User: The target is peptidyl-tRNA hydrolase from Bacillales, possibly just one domain of it, and the binder is a 125-residue nanobody.

Target sequence: MDIKQYLLVNKEVELSPGKLAVQTAHTAARFERAVAKGIYPPLFSTDSYEAWVSGEEKKIAVRASQKQMEKLEAEGWICVRDNGHTEVEAGTLTVVISPPLSPEELPGWLKRLQLYK

Starting nanobody: EVQLLESGGGLVQPGGSLRLSCAASGRTDSIYIMGWFRQAPGKGREFVATIRWSDGTTYYGDSVKGRFTISRDNSKNTAYLQMNSLRAEDTAVYYCAAFVLKRGPGGGYDFEFYWGQGTQVTVSS

Predicted complex (target, then binder):
């Protein structure tokens, strides 16, 4: 059906568009490398992943709090931390990525997050 | 390179207890989080419990909260999972994990997982 991969962007951190683009690209690449190594993060479904890859590989960016993202990191979700050279402190969580999720697999808390603009 | 040595699995009756251990060796100074995940056939690995190495902050999956306790011994680079009040649904292969932050080429931190070989926990009458 309509399967999307979610990019959770830290709403408490200001990132320039270029930094955000790089951070999301890094996170997506890490997700694919993990799957290739048989390391499946929470909520991963092989059926949903294969359906998603065969389609448009849709991704959607949403806003998440620092506290939520730290919890997801501890739960084994794939994520990226920034080194803090500019406006962001060293080791600050910037992006967390989900596996591709069908509407039935989408947790209610994730469905309720606001779109990133 | 981090190597993980797991121990403590086995067969136990419902209501019983087991203690899992996971000793890390190699480049252990870069370990950020250690813990356990478990896996049923055909599913992704389910989060069980993790502990942040720097300050001992613990995180638990909803299905194990109140029954399992994760702890650490920094001097031995070892995490422990005390599993009490075991139930049939706890039957799984339990994988020790170490989460390592490494500096990446893009100026951020790469987040890498190291996994043990897994140990079977079977809860059966």
């Amino acid at each position: 059906m309509d399967i999307k991969q979610y990019l959770l962007v830290n709403k408490e951190v200001e990132l320039s568009p270029g930094k955000l683009a790089v951070q999301t690209a890094h996170t997506a690449a890490r997700f694919e490398r993990a799957v290739a190594k048989g390391i499946y993060p929470p909520l991963f479904s092989t059926d949903s992943y294969e359906a998603w890859v065969s389609g448009e590989e849709k991704k959607i960016a949403v806003r998440a709090s620092q506290k939520q993202m730290e919890k997801l990191e501890a739960e084994g979700w794939i994520c990226v931390r920034d080194n803090g050279h500019t406006e962001v402190e060293a080791g600050t969580l910037t992006v967390v990525i989900s596996p591709p999720l069908s509407p039935e697999e989408l947790p209610g808390w994730l469905k309720r997050l606001q779109l990133y603009k | 390179e981090v190597q993980l040595l797991e121990s403590g699995g086995g067969l136990v009756q419902p209501g019983g207890s087991l203690r899992l251990s996971c000793a890390a060796s190699g480049r252990t100074d870069s370990i950020y989080i250690m813990g356990w995940f478990r896996q049923a056939p055909g599913k992704g690995r389910e989060f069980v419990a993790t502990i942040r190495w720097s300050d001992g902050t613990t995180y638990y999956g909803d299905s194990v909260k109140g029954r399992f306790t994760i702890s650490r011994d920094n001097s031995k680079n070892t995490a422990y999972l005390q599993m009490n009040s075991l139930r049939a649904e706890d039957t799984a292969v339990y994988y020790c994990a170490a989460f390592v932050l490494k500096r990446g080429p893009g100026g951020g931190y790469d987040f890498e997982f190291y996994w043990g070989q897994g140990t079977q926990v079977t809860v059966s009458s």

Which part of the target is in question?

Expert: The site combines helical residues (Val22, Gln23, His26, Arg30, Glu70, Lys71 and Glu73 to Glu75), a strand from Cys79 to Asp82, and loop residues Gly76 to Ile78 and Asn83. All structures and binding effects here come from prediction, with no laboratory measurement behind them.

Numbering runs sequentially along each chain, without an antibody scheme. Substitutions are always in the nanobody, and each variant is compared with the reference, the best design so far. That is initially the starting nanobody, which has no reliably predicted placement on the target.

User: What does p.Thr50Val + p.Asp110Trp do?

Expert: The modelled interaction gets weaker. The pair removes a hydroxyl from CDR2 and swaps a CDR3 charge for a bulky ring. Neither design docks convincingly, so no contact explains the drop.

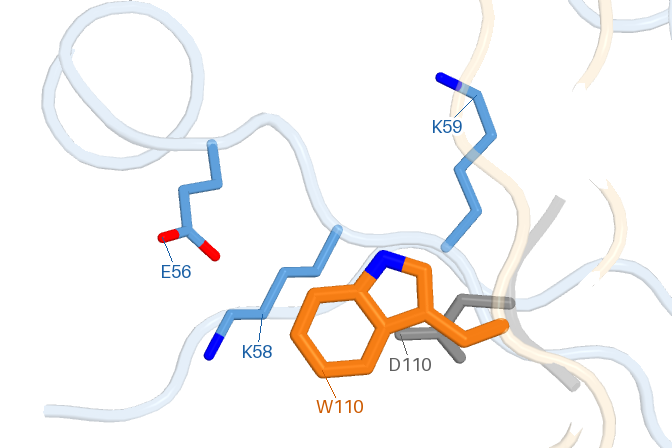
Close-up of p.Asp110Trp near target Glu56, Lys58 and Lys59, with the old binder overlaid on the new pose, the old side chain gray, the new orange and target residues blue. Only one of the repeated predictions is pictured each time, with dashes for its possible hydrogen bonds; the text counts only contacts that most of the models share.

User: And p.Tyr109Leu?

Expert: Predicted affinity is essentially unchanged, and the reference stays. This CDR3 position loses its ring and hydroxyl, but the placement remains too uncertain to say what either residue touches.

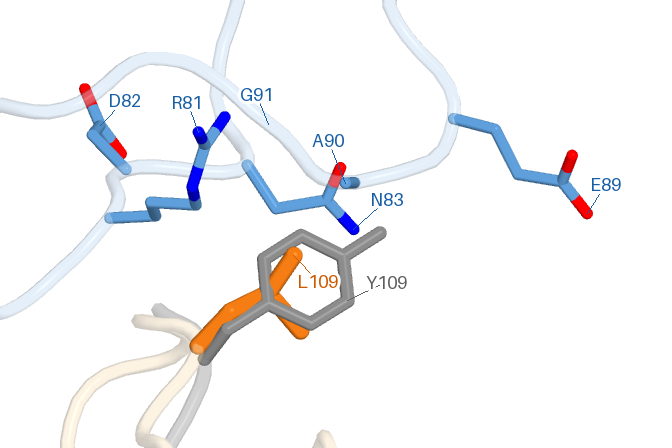
The p.Tyr109Leu substitution with target Arg81, Asp82 and Asn83.

User: How about p.Ile33Val + p.Phe113Gly?

Expert: It scores below the reference. Both substitutions remove nonpolar surface, in CDR1 and CDR3 respectively, but without a dependable pose neither can be singled out.

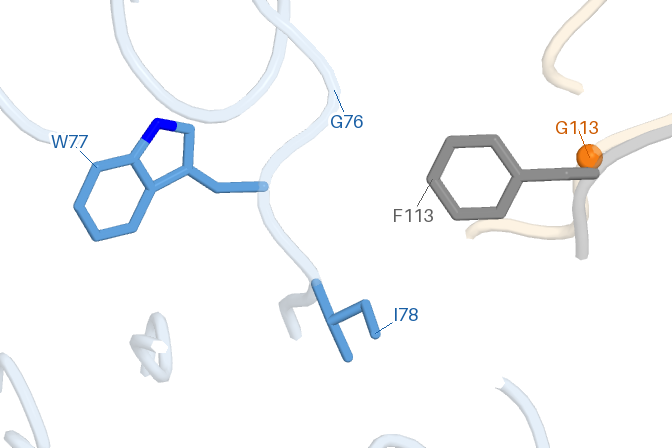
The p.Phe113Gly substitution with target Gly76, Trp77 and Ile78.

User: What happens with p.Tyr59Asn?

Expert: This is a poorer predicted binder. A broad aromatic side chain in CDR2 becomes a short amide, and the docking is uncertain with either.

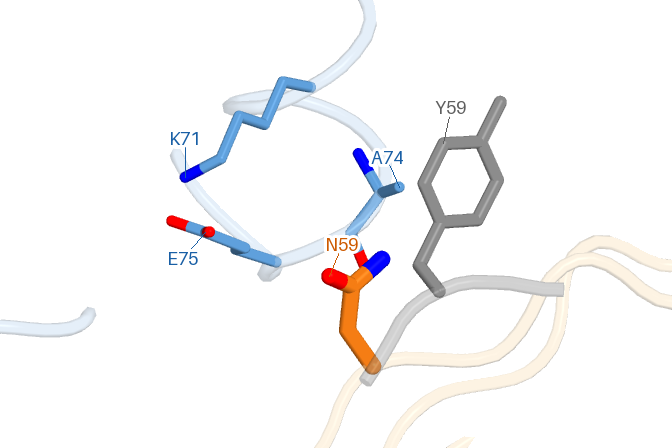
The p.Tyr59Asn substitution with target Lys71, Ala74 and Glu75.

User: And p.Tyr59Ala + p.Asp110Glu?

Expert: Predicted affinity is lower. The same ring is removed, while the CDR3 acid lengthens by one carbon. There are no trustworthy contacts to separate their effects.

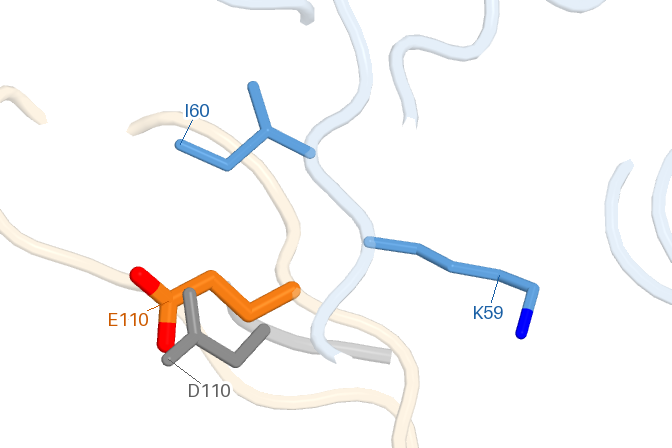
The p.Asp110Glu substitution near target Lys59 and Ile60, with the old binder overlaid on the new pose.

User: What about p.Ile33Leu?

Expert: The variant scores below the reference. Leucine has the same size as isoleucine but branches differently, so shape may matter at this CDR1 position, though no reliable pose supports that inference.

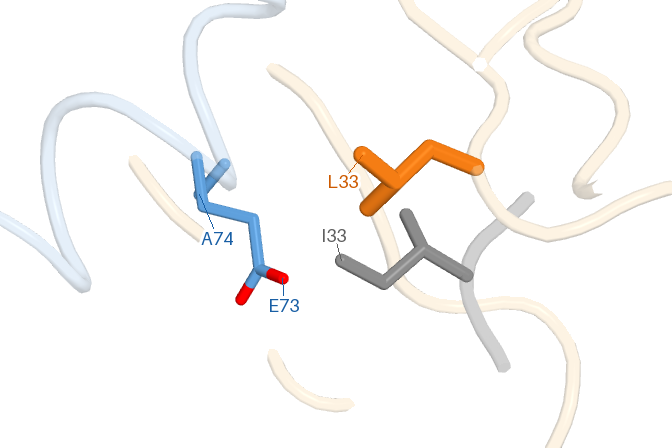
The p.Ile33Leu substitution with target Glu73 and Ala74.

User: How does p.Tyr32His + p.Asp110Gln fare?

Expert: The modelled interaction weakens. CDR1 gets a smaller ring and CDR3 loses a negative charge. The placement is still unresolved, leaving the cause open.

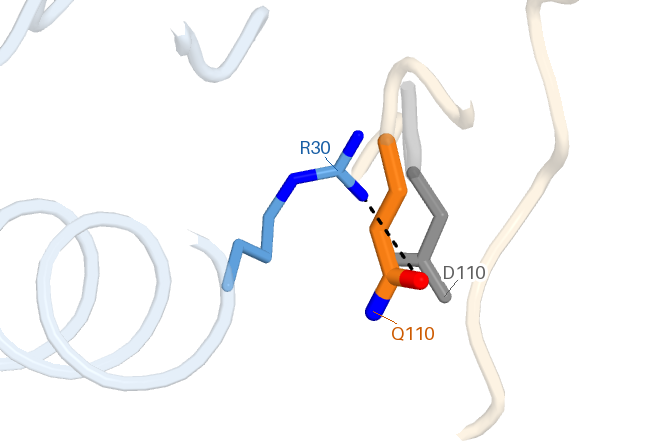
The p.Asp110Gln substitution with target Arg30.

User: And p.Thr50Val alone?

Expert: It is a poorer predicted binder. Valine nearly matches threonine in shape but has no hydroxyl, which hints that this group is useful in CDR2. No dependable contacts are available to check that.

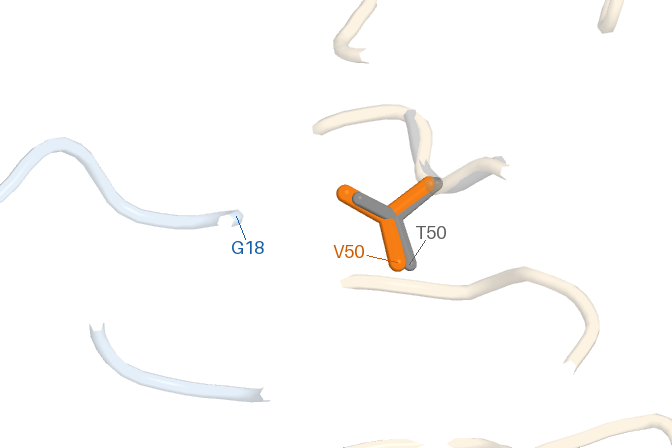
The p.Thr50Val substitution near target Gly18, with the old binder overlaid on the new pose.

User: What does p.Ile31Leu do?

Expert: Predicted affinity is lower. This is another change of branching in CDR1, and the uncertain docking offers no explanation. The starting nanobody remains the reference.

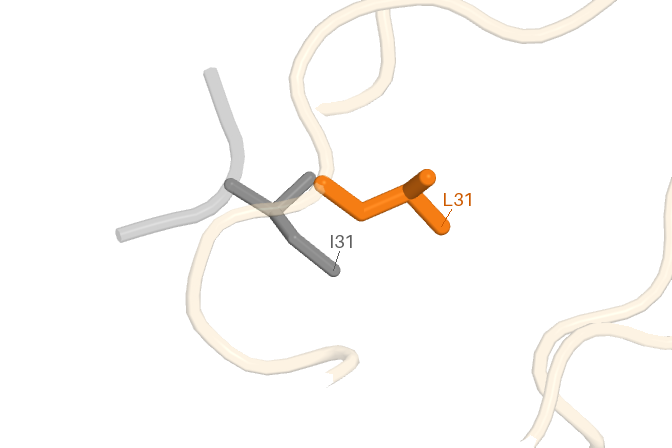
The p.Ile31Leu substitution, with no target residue close enough to draw.

User: How about p.Arg103Leu + p.Gly108Asn?

Expert: The modelled interaction gets stronger, and this variant becomes the reference. The nanobody now has a credible pose. In CDR3, Asn108 hydrogen bonds to target Gln23 and rests against His26 and Val80, while Leu103 only grazes target Asn83.

A side chain in place of glycine may help anchor the loop between helix and strand. Removing the arginine could also matter, however, and neither substitution is tested alone.

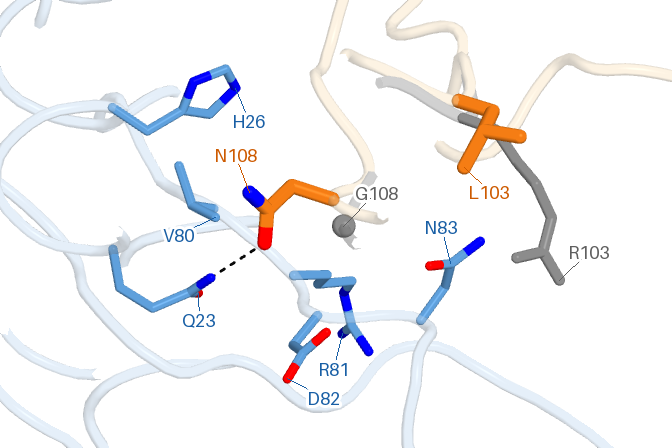
The p.Gly108Asn + p.Arg103Leu pair with target Gln23, His26, Val80 and Asn83.

User: What does p.Tyr59Asn do in this background?

Expert: It scores far below the reference. Nanobody Tyr59 lies against target Lys71 and Ala74, and with asparagine the reliable pose disappears. The ring probably covers the lysine's hydrocarbon stem and the alanine's methyl group in a way a short amide cannot. That also fits the earlier losses with asparagine and alanine here.

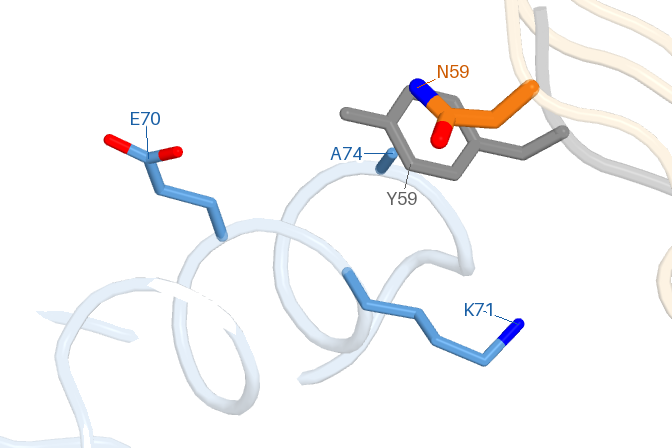
The p.Tyr59Asn substitution with target Glu70, Lys71 and Ala74.

User: And p.Phe99Lys + p.Gly107Asp?

Expert: Predicted affinity is much lower. In the reference's CDR3, Phe99 sits against target Gly76, and Gly107 makes a backbone-to-backbone hydrogen bond with target Asn83. The variant no longer docks convincingly. Lysine may put a charge where a flat ring fits, or aspartate may disturb a loop shape that needs glycine; the pair cannot distinguish these.

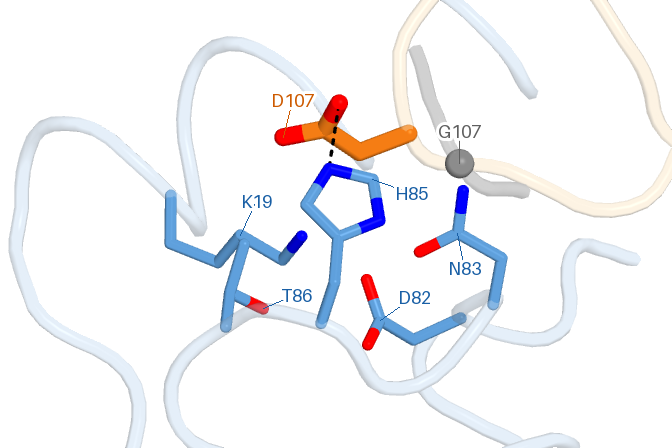
The p.Gly107Asp substitution with target Lys19, Asp82 and Asn83.

User: What about p.Phe113Val?

Expert: It scores about level with the reference, which is kept. Phe113 in CDR3 touches target Ile78, whereas valine makes no consistent target contact. That contact apparently contributes little.

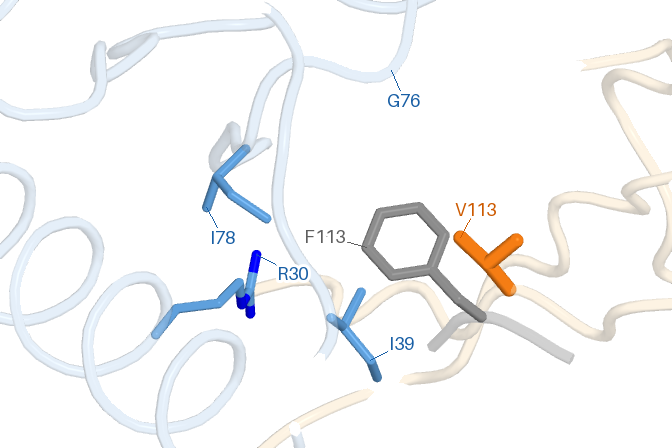
The p.Phe113Val substitution with target Gly76 and Ile78.

User: How does p.Tyr32His + p.Asn108Phe fare?

Expert: It is a better predicted binder, and both substitutions carry forward. In CDR1, Tyr32 hydrogen bonds to target Glu73 and Arg81 and leans on Glu73; histidine keeps just the bond to Glu73. In CDR3, Phe108 gives up asparagine's bond to target Gln23 but still contacts His26 and Val80.

The gain therefore comes despite lost hydrogen bonds. A phenyl ring plausibly covers the histidine and valine better, but the credit cannot be divided, especially as His32 also appears in an earlier pair that scores below its reference.

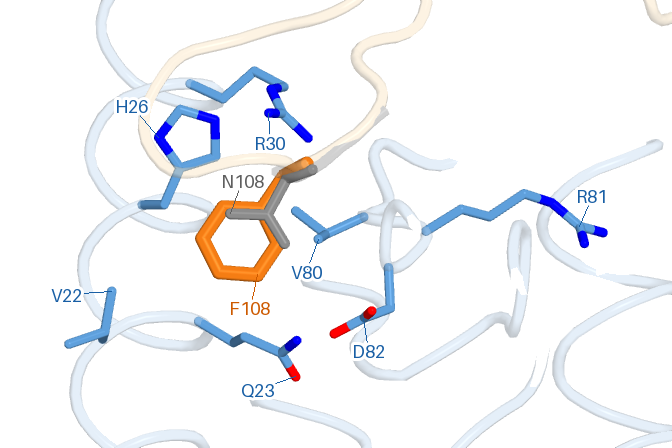
The p.Asn108Phe substitution with target Val22, Gln23, His26 and Val80.

User: And p.Tyr109Ala?

Expert: The modelled interaction gets weaker. Nanobody Tyr109 makes a backbone-to-backbone hydrogen bond with target Arg81 and lies along Arg81, Asp82 and Asn83. Alanine keeps the bond and the Arg81 contact but loses the other two, and nanobody Pro105 also leaves target His26. Side-chain bulk seems useful here, which could explain why leucine makes no difference, although that comparison lacks a reliable pose.

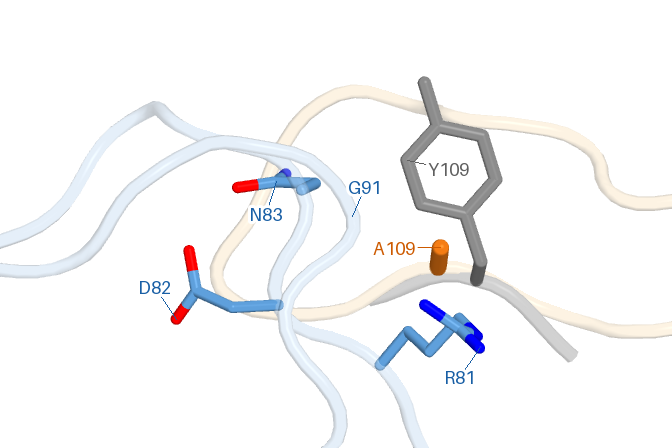
The p.Tyr109Ala substitution with target Arg81, Asp82 and Asn83.

User: What happens with p.Phe111Asn?

Expert: Predicted affinity is much higher, making this the new reference. Phe111 in CDR3 simply rests against target Glu73 and Cys79. Asn111 hydrogen bonds to target Arg30 through both its backbone and its side chain, bonds to the backbone of Trp77 and Cys79, and fits against Ile78 and Cys79. Elsewhere, nanobody Phe99 gains contact with target Ala74, while nanobody Pro105 loses target His26.

This spot appears to need a compact polar partner. An amide can both donate and accept hydrogen bonds, satisfying backbone groups that a phenyl ring cannot.

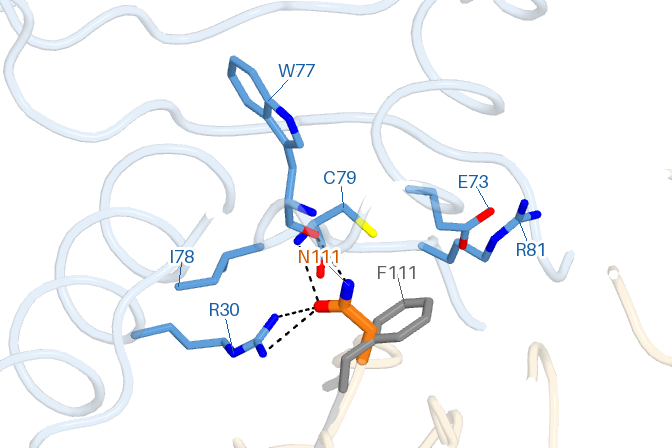
The p.Phe111Asn substitution with target Arg30, Trp77, Ile78 and Cys79.

User: How about p.Asn111Tyr + p.Phe113Ala?

Expert: This is a much poorer predicted binder. Tyr111 hydrogen bonds to target Glu73 and Arg81 and touches those two and Cys79, but asparagine's bonds to Arg30 and the target backbone are gone. Ala113 loses the contact that Phe113 now makes with target Gly76. Nanobody Tyr109 picks up target Asp82 and Gly91, while nanobody Phe99 loses target Ala74 and nanobody Asp110 no longer rests against target His26.

Position 111 is the likelier cause, since phenylalanine also fares badly there and valine at 113 is tolerated. Alanine at 113 is not tested alone, though.

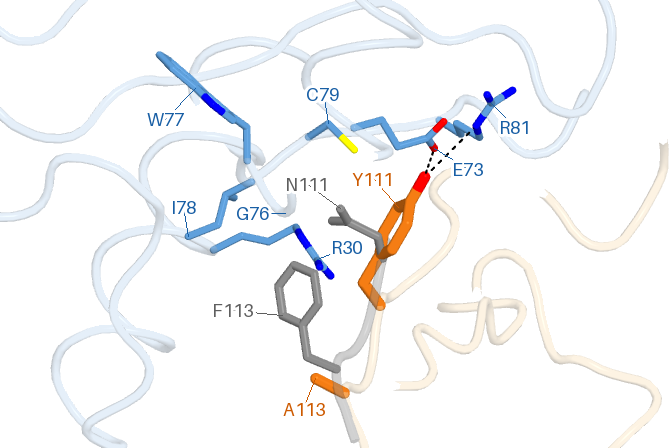
The p.Asn111Tyr + p.Phe113Ala pair with target Arg30, Glu73, Gly76, Cys79 and Arg81.

User: And p.His32Tyr + p.Ile33Lys?

Expert: It scores far below the reference. In CDR1, His32 touches and hydrogen bonds to target Glu73, and Ile33 nestles against Glu73 and Ala74. The variant has no dependable pose. Tyrosine at 32 is compatible with docking in an earlier reference, so suspicion falls on the lysine. Despite the nearby glutamate, position 33 may need isoleucine's particular nonpolar shape, consistent with the losses in the leucine and valine variants.

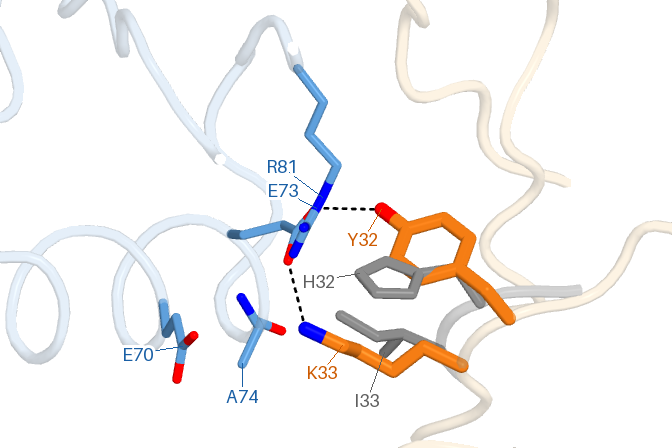
The p.Ile33Lys + p.His32Tyr pair with target Glu70, Glu73, Ala74 and Arg81.

User: Which design is best overall?

Expert: The one carrying p.Tyr32His + p.Arg103Leu + p.Gly108Phe + p.Phe111Asn relative to the start. Its predicted affinity is far higher than the starting nanobody's, and its interface is modelled with confidence.

Final sequence: EVQLLESGGGLVQPGGSLRLSCAASGRTDSIHIMGWFRQAPGKGREFVATIRWSDGTTYYGDSVKGRFTISRDNSKNTAYLQMNSLRAEDTAVYYCAAFVLKLGPGGFYDNEFYWGQGTQVTVSS

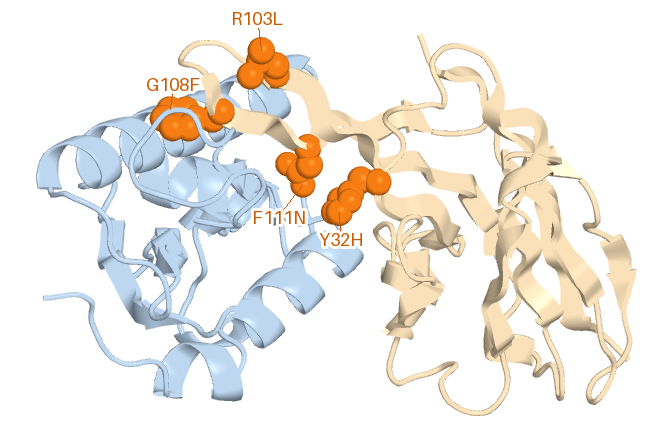
The whole final complex, with the target pale blue, the binder pale orange and side chains that differ from the start as orange spheres.

User: What does this target want from a binder?

Expert: The predictions favor a CDR3 that bridges helix and strand. The clearest preference is a small amide at nanobody position 111, bonding to target Arg30 and the backbone of Trp77 and Cys79. Beside it, Asp110 forms a salt bridge with target Arg30 and a hydrogen bond with His26, and every variant replacing it scores lower, though always with a second substitution. Bulky side chains suit the preceding positions: Phe108 covers target Val22, Gln23, His26 and Val80, while Tyr109 pairs its backbone with target Arg81.

Around target Ala74, the predictions favor nonpolar surface from nanobody Ile33, Tyr59 and Phe99, with polar groups alongside. Nanobody Thr50 bonds to the Ala74 backbone, His32 bonds to target Glu73, and Arg52 forms a salt bridge with target Glu70. Framework Phe37 and Phe47 lie against target Glu75, although neither they nor Arg52 are varied.

The predictions argue against aromatic rings at nanobody position 111, small residues at 59 or 109, and losing the hydroxyl at 50. Charges at 33, 99 and 107 also look unfavorable, on evidence from paired substitutions only, whereas position 113 tolerates valine.